The target is the nucleotide exchange factor GrpE from a Chloroflexota bacterium.

Target sequence: MPDQQNDLRATEESIQRDADTLKRLEEEKTDLDPRDARVDRISEQVEEVAKGLRDKAVAERELSHEI

Starting antibody Fv, with heavy (HC) and light (LC) chains each numbered sequentially: VH: QVQLPESGPRLVKPSETLSLTCSVSGESINYVHSGWTWIRQHPGKGLEWIGNILYNGRTNYSPSLKTRLTISIDTSKNQFYLRLNSATAADTAVYYCARAYILRLPGIPLYIDIDVWGQGTTVTVSS VL: DIVMTQSPLSLPVTPGEPASISCRSSQSLLNFLGLTFLDWYLQKPGQSPQLLIYLVSARFSGVPDRFSGSGSGTYFTLKISRVEAEDVGVYYCMQSLKSPPTFGQGTKVEIK

Co-folded model of the target and the binder:
């Protein structure tokens, strides 16, 4: 129905944002000394964003199946 | 609901072209999250991915078959096709058409899974 | 091509017992977004394959919760907590990280 189509589009857009965020975080980490305290913080952010992205991919797949 | 019957000749002579049709019902073939896929299974053996085609005509082919392989789509008939030139006995198999789910990311469609399979059609390549 | 190796290739079971099938890939199935592209399929006798598990551990719609998937990197496991007679058939793992997607050799599960 229309609500499912809107939910699918919103999920796709959120996945795109997470992918862009992961790119930016990995680029920032690349130039740092491995012992820099920021490396640990960025790695935690990457793990959180990646876990969220997986949950959204599962949700999008389920929405697409219904459509 | 979604159904993917395969059709085409069941006997193909060596050196001739193996041609199959998949008729998609219950869904538009023009759907952006679907990858229209061919998979085969040799007698008594496992599964081999052949290739796919997306709604926009983009194809991906197994490297081992690429030089002999054409997959095409006809949106007006809601069908997609397999064409494998220069058939040999090694091409004897059950052929499945299938729907794969595509995760759309910037610039790169990613296959996640294959959730709808046709019933399969046996093609024998023999003299 | 990524090589997928299943173990065991044959698995006789008694109904009600647990079953476990492993799958190893020749390289990591993790992509840059943190997704791991590993599926499990069941082909029942005389039938087409059917999807059970995708993205390592996500159960496909309608798949009973006695099926569970786990693993990371290059080693993955499908578990059936209590095997039922309807679970017989050949189980395949598949990777879709790299083209061409490739399947394991299959594990034949049959009633003892």
């Amino acid at each position: 129905m229309p609500d499912q189509q809107n939910d699918l589009r919103a999920t796709e857009e959120s996945i795109q944002r997470d992918a862009d965020t992961l790119k930016r975080l990995e680029e920032e980490k690349t130039d740092l000394d491995p012992r820099d305290a920021r490396v640990d913080r960025i790695s935690e952010q990457v793990e959180e964003v990646a876990k969220g992205l997986r949950d959204k991919a599962v949700a999008e797949r389920e929405l697409s199946h219904e459509i | 609901q979604v159904q993917l019957p395969e059709s085409g000749p069941r006997l193909v002579k060596p050196s001739e072209t193996l041609s199959l049709t998949c008729s998609v019902s219950g869904e538009s073939i023009n759907y952006v999250h679907s990858g229209w896929t061919w998979i085969r299974q040799h007698p008594g053996k496992g599964l081999e991915w052949i290739g796919n085609i997306l709604y926009n005509g983009r194809t991906n082919y197994s490297p081992s078959l690429k030089t002999r392989l054409t997959i095409s789509i006809d949106t007006s008939k809601n069908q997609f096709y397999l064409r494998l030139n220069s058939a040999t006995a090694a091409d004897t198999a059950v052929y499945y058409c299938a729907r794969a789910y595509i995760l759309r990311l910037p610039g790169i469609p990613l296959y996640i899974d294959i959730d709808v399979w046709g019933q399969g059609t046996t093609v024998t390549v023999s003299s | 091509d990524i090589v997928m190796t299943q173990s065991p290739l044959s698995l006789p079971v008694t109904p009600g017992e647990p079953a476990s099938i492993s799958c190893r890939s020749s390289q990591s199935l993790l992509n840059f977004l943190g997704l791991t592209f590993l599926d499990w399929y069941l082909q029942k006798p005389g039938q087409s394959p059917q999807l059970l598990i995708y993205l390592v551990s996500a159960r496909f719609s309608g798949v009973p919760d006695r099926f569970s998937g786990s693993g990371s990197g290059t080693y993955f496991t499908l578990k059936i907590s209590r095997v039922e007679a309807e679970d017989v058939g050949v189980y395949y793992c598949m990777q879709s990280l790299k083209s061409p997607p490739t399947f394991g050799q299959g594990t034949k599960v049959e009633i003892k």

All structures and binding effects described here are computed predictions, not measurements.

## Mutant 1

What does HC Y31D/L105N/P106S with LC L35Q do?

It is predicted to impair binding greatly, leaving no reliable pose. In the starting design, LC Leu35 packs against target Leu53 and Arg54, and HC Pro106 against target Gln16. Polar replacements may weaken this packing. The start remains the template, the best design so far.

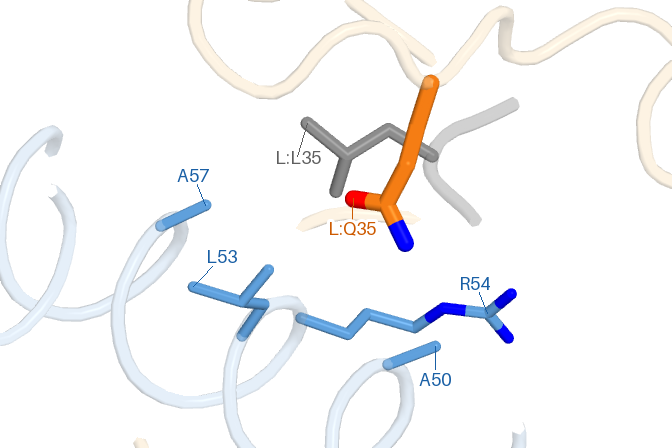
LC L35Q, old side chain gray and new orange, with target Ala50, Leu53, Arg54 and Ala57 in blue. Throughout, dashed lines are the polar contacts of just the one model drawn; some don't hold up in repeat predictions, and the text doesn't count them.

## Mutant 2

How does LC G34F/S61G fare?

This mutant is predicted to bind more tightly and becomes the template. In CDR-L1, LC Gly34 only grazes target Ala50, whereas phenylalanine lies against target Leu22, Glu26, Val46 and Ala50. Covering this mostly nonpolar patch probably explains the gain, since LC Gly61 makes no lasting contact.

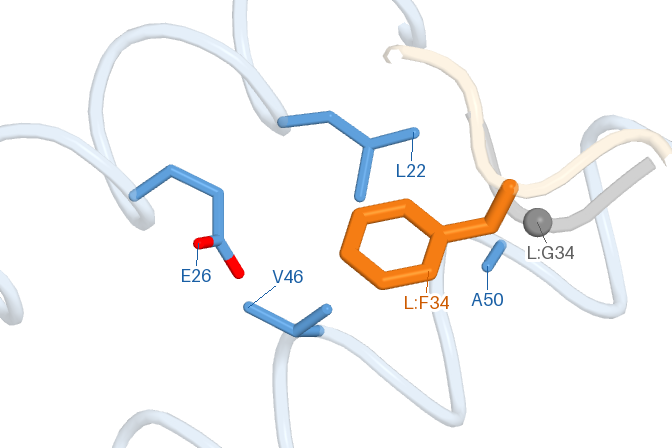
LC G34F with target Leu22, Glu26, Val46 and Ala50.

## Mutant 3

What follows from HC H33L with LC L55K?

Binding is predicted to be much weaker, and no dependable pose emerges. Leucine cannot keep the hydrogen bond from HC His33, in CDR-H1, to target Glu12. LC Leu55 bonds to target Arg54 through backbone, which lysine could preserve, but its positive charge may repel the arginine.

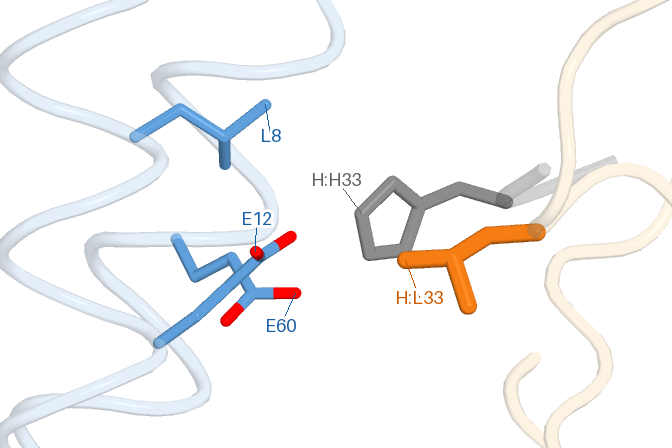
HC H33L, laid onto the earlier pose, with target Leu8, Glu12 and Glu60.

## Mutant 4

What about HC Y31N/P106G with LC L33Y?

These mutations are predicted to improve binding and are carried forward. In CDR-H3, HC Gly106 replaces proline's packing on target Gln16 with a backbone hydrogen bond, and HC Leu103 gains target Ala57. A more flexible loop may be the benefit, as HC Asn31 has no steady contact and LC Tyr33 keeps target Ala19 but loses Leu53.

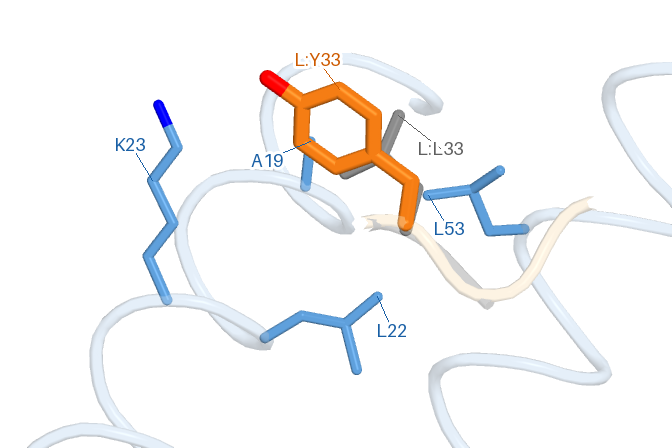
LC L33Y with target Ala19, Leu22, Lys23 and Leu53.

## Mutant 5

How does LC Y54F/L55Y/S57T/F60M, in and beside CDR-L2, compare?

It is predicted to bind more weakly. Both hydrogen bonds to target Arg54 survive, and the new rings add packing on target Ala57 and Val58. However, LC Met60 meets target Arg61 rather than His65, HC Leu103 loses target Ile15 and Glu60, and HC Tyr101 loses target Ser64. These losses may outweigh the gains.

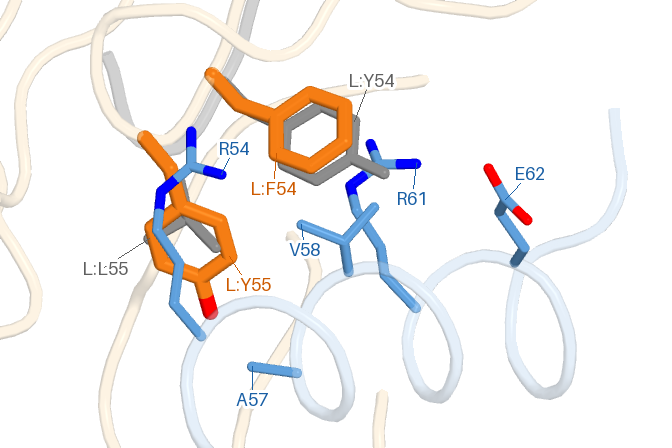
LC Y54F/L55Y with target Arg54, Ala57, Val58, Arg61 and Glu62.

## Mutant 6

What happens with HC G106E and LC F32Y/Y33F/L35R?

The set is predicted to impair binding severely, with no convincing pose. The template's LC Phe32, Tyr33 and Leu35 rest on target Lys23, Ala19 and the Leu53 and Arg54 pair, respectively. Repulsion is plausible: LC Arg35 would sit beside target Arg54, and HC Glu106 near target Asp20.

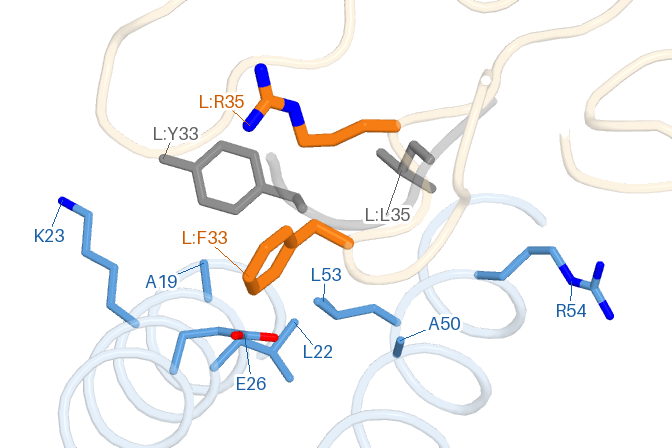
LC Y33F/L35R with target Ala19, Leu22, Lys23, Leu53 and Arg54.

## Mutant 7

Where does HC L103M with LC F32I/L35E/S57R lead?

Much weaker binding is predicted, and the pose is uncertain. LC Glu35 puts a charge against nonpolar target Leu53, while LC Arg57 replaces a hydrogen-bond partner of target Arg54 with a like charge. Either could be responsible, as could disturbing the fit of HC Leu103 against target Ile15, Ala57 and Glu60.

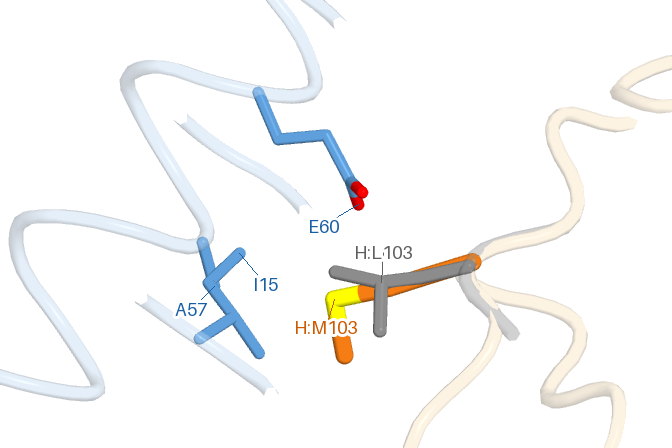
HC L103M with target Ile15, Ala57 and Glu60.

## Mutant 8

What is the effect of HC H33G/L105I with LC A58N?

The mutant is predicted to bind far more weakly. HC Gly33 gives up the hydrogen bond to target Glu12. HC Leu105 spans target Ile15, Gln16 and Ala19, but isoleucine, branching nearer the backbone, reaches only Ile15. LC Asn58 still meets target Val58, while HC Tyr101 loses its bond to target Glu60, suggesting mainly HC damage.

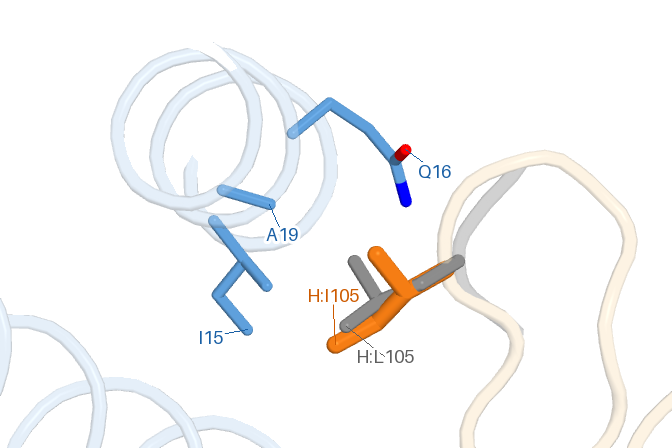
HC L105I with target Ile15, Gln16 and Ala19.

## Mutant 9

How does LC F32L/Y33W/F34V in CDR-L1 turn out?

It is predicted to impair binding sharply. LC Trp33 adds target Leu53, but LC Leu32 lets go of target Lys23, and LC Val34 keeps target Ala50 while losing Leu22 and Val46. One larger ring apparently cannot make up for removing its two aromatic neighbours.

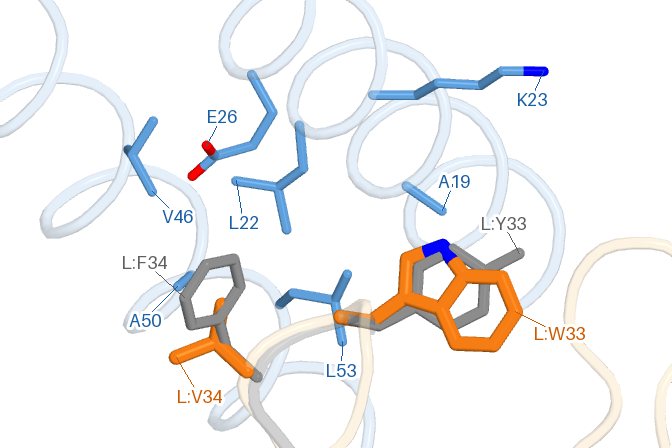
LC Y33W/F34V with target Ala19, Leu22, Val46, Ala50 and Leu53.

## Mutant 10

What comes of HC G106T with LC Y54A/S57Q/F60V?

Predicted binding is far weaker. Framework LC Tyr54 and CDR-L2 Phe60 lie against target Arg61 and His65 respectively, but their smaller replacements only brush Arg61. LC positions 55 and 57 both lose hydrogen bonds to target Arg54. HC Thr106 keeps the backbone bond to target Gln16, so the LC mutations look more costly.

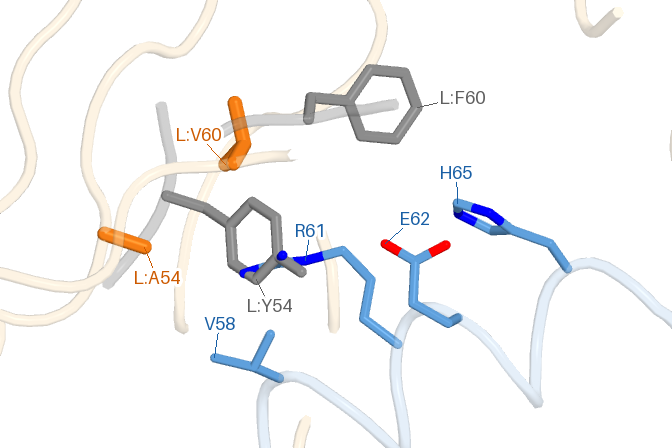
LC Y54A/F60V with target Val58, Arg61, Glu62 and His65.

## Mutant 11

And HC D115L with LC F34L?

The pair is predicted to impair binding. Leucine removes the salt bridge from HC Asp115, in CDR-H3, to target Arg61. LC Leu34, like valine, reaches target Ala50 but not Leu22 or Val46, which suggests that this patch needs size as well as a nonpolar surface.

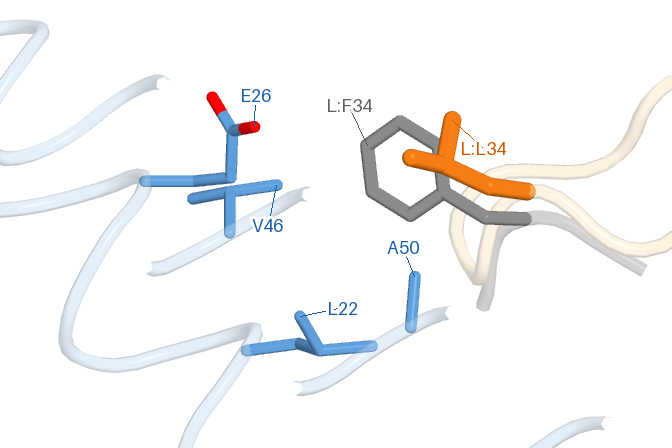
LC F34L with target Leu22, Glu26, Val46 and Ala50.

## Mutant 12

What does HC G106P with LC Y33L/G61S/K98E do?

This mutant is predicted to bind more weakly, in a shifted pose. HC Pro106 trades the backbone bond to target Gln16 for packing, a plausible cost of proline's rigid ring and missing amide hydrogen. LC Leu33 regains target Leu53, but LC Phe32 loses target Lys23. LC Ser61 and Glu98 make little or no contact.

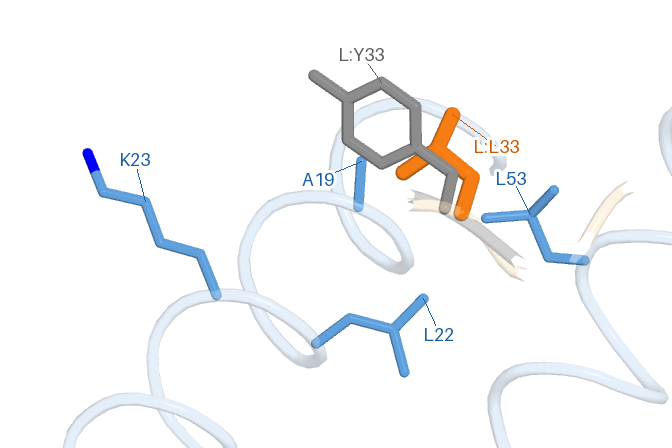
LC Y33L with target Ala19, Leu22, Lys23 and Leu53.

## Mutant 13

How does HC G106S/I112T/D113G with LC G61S fare?

It is predicted to improve binding and replaces mutant 4 as the template. HC Ser106 hydrogen-bonds to target Gln16 through both backbone and side chain, LC Ser61 bonds to target Glu66, and HC His33 gains packing on target Leu8 and Glu12. Together these seem to outweigh losing the HC Asp113 salt bridge to target Arg61, which still pairs with HC Asp115. HC position 112 has no steady contact either way.

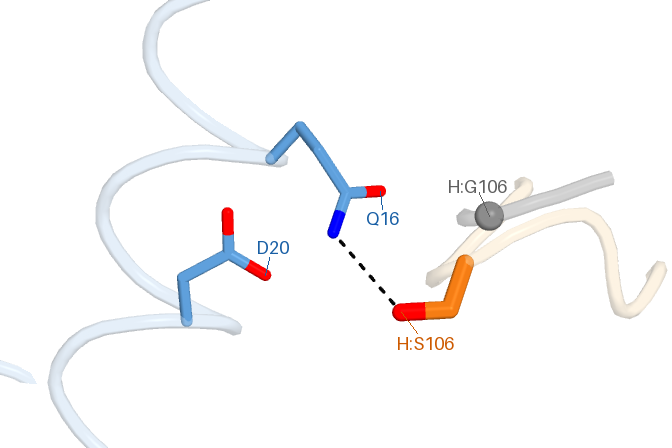
HC G106S with target Gln16 and Asp20.

## Mutant 14

What about HC Y101F/I102T/D115H with LC A58D?

These mutations are predicted to impair binding greatly, and no trustworthy pose results. In CDR-H3, HC Tyr101 hydrogen-bonds to target Glu60 and the Ala57 backbone, while HC Asp115 engages target Arg61 and His65. Removing both the hydroxyl and the negative charge probably dismantles this polar network.

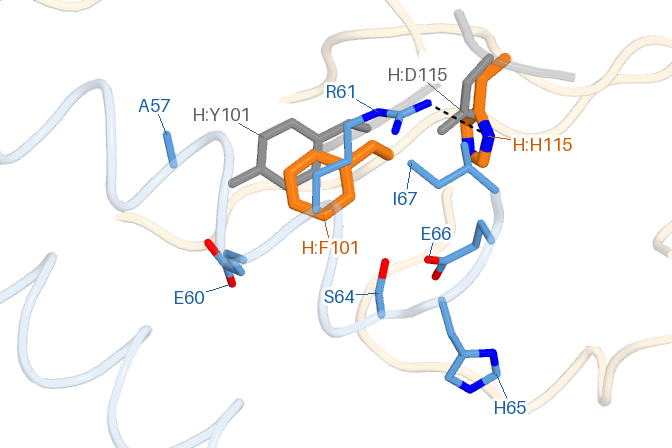
HC Y101F/D115H with target Ala57, Glu60, Arg61, Ser64 and His65.

## Mutant 15

What happens with HC Y101N/S106T?

Binding is predicted to be much weaker. HC Asn101 touches target Arg61 and bonds to His65, but loses tyrosine's packing and hydrogen bonds at target Ala57 and Glu60. HC Thr106 keeps only the backbone bond to target Gln16. HC His33 and Ser34 also lose bonds to target His65, so the disturbance appears to spread into CDR-H1.

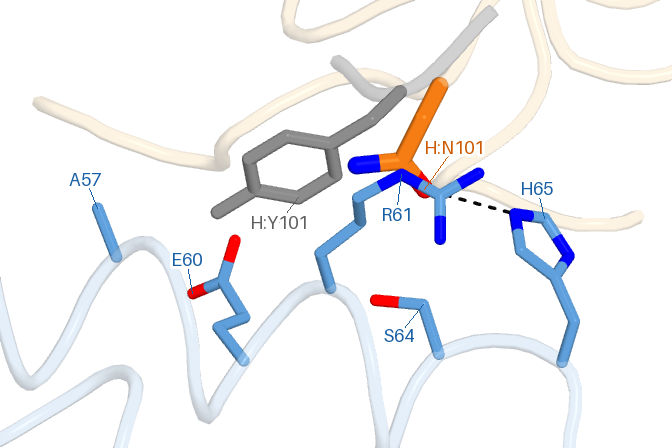
HC Y101N with target Ala57, Glu60, Arg61, Ser64 and His65.

## Mutant 16

How does HC R99N/Y101F compare?

It is predicted to bind far more weakly, in a different pose. HC Asn99 loses arginine's hydrogen bond and packing with target His65. HC Phe101 lies on target Arg54, Ala57 and Val58 without tyrosine's hydrogen bonds. The lost polar contacts may help position the antibody, though neither mutation is tested alone.

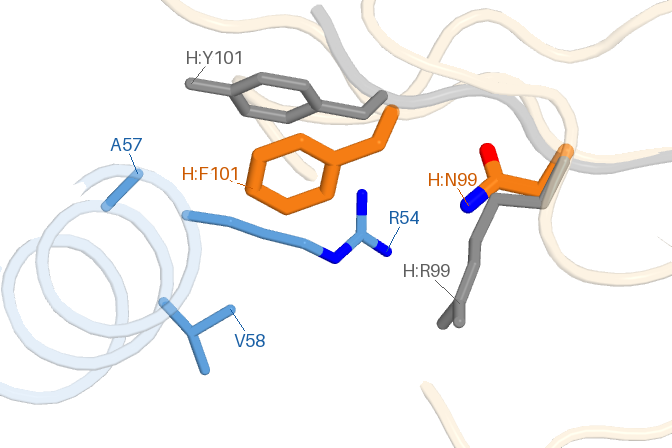
HC R99N/Y101F, with the old binder laid onto the new pose, beside target Arg54, Ala57 and Val58.

## Mutant 17

What follows from HC D115N with LC Y33L/F34Y/F60W?

The combination is predicted to impair binding heavily. LC Tyr34 gains a hydrogen bond to target Glu26, and LC Trp60 adds target His65, but neither LC Leu33 nor Tyr34 covers target Leu22. Neutral HC Asn115 also leaves target Arg61 without a salt bridge, perhaps especially costly with HC Asp113 already gone.

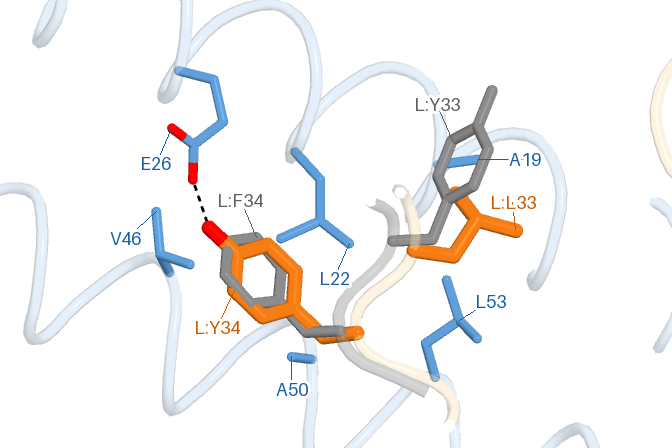
LC Y33L/F34Y with target Ala19, Leu22, Glu26, Val46, Ala50 and Leu53.

## The resulting design

Which design comes out best?

Mutant 13, built on mutants 2 and 4, is predicted to bind far more tightly than the start, with a confidently modelled interface. It carries HC Y31N/P106S/I112T/D113G and LC L33Y/G34F, with LC position 61 back to serine.

Final sequence: VH: QVQLPESGPRLVKPSETLSLTCSVSGESINNVHSGWTWIRQHPGKGLEWIGNILYNGRTNYSPSLKTRLTISIDTSKNQFYLRLNSATAADTAVYYCARAYILRLSGIPLYTGIDVWGQGTTVTVSS VL: DIVMTQSPLSLPVTPGEPASISCRSSQSLLNFYFLTFLDWYLQKPGQSPQLLIYLVSARFSGVPDRFSGSGSGTYFTLKISRVEAEDVGVYYCMQSLKSPPTFGQGTKVEIK

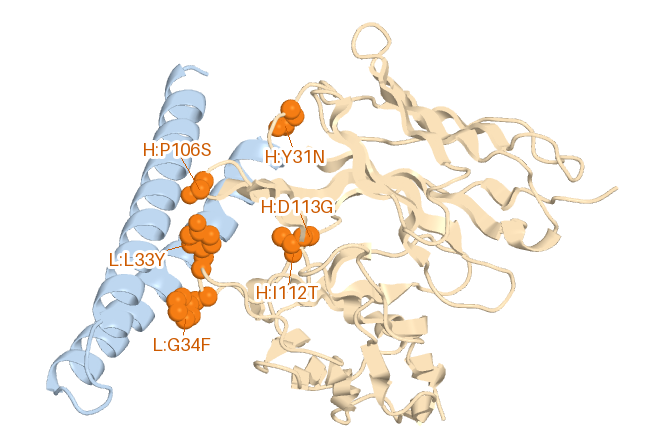
The final complex, target pale blue and binder pale orange, with side chains that differ from the start as orange spheres.

What does this target want from a binder?

The predictions favor a phenyl ring at LC 34 over target Leu22, Val46 and Ala50, flanked by aromatics at LC 32 and 33 and leucine at LC 35. They also favor aromatics at LC 54 and 60 around target Arg61, and serine at LC 57 for target Arg54.

On the HC, they favor His33 for target Glu12, Tyr101 for target Ala57 and Glu60, Arg99 for target His65, a small hydrogen-bonding Ser106 for target Gln16, and acidic Asp115 for target Arg61.

Because the mutations come in groups, individual roles remain inferences. Still, the predictions argue against polar or charged residues at LC 35, positive charges near target Arg54, smaller replacements for the LC rings, and giving up HC His33, Tyr101 or Asp115.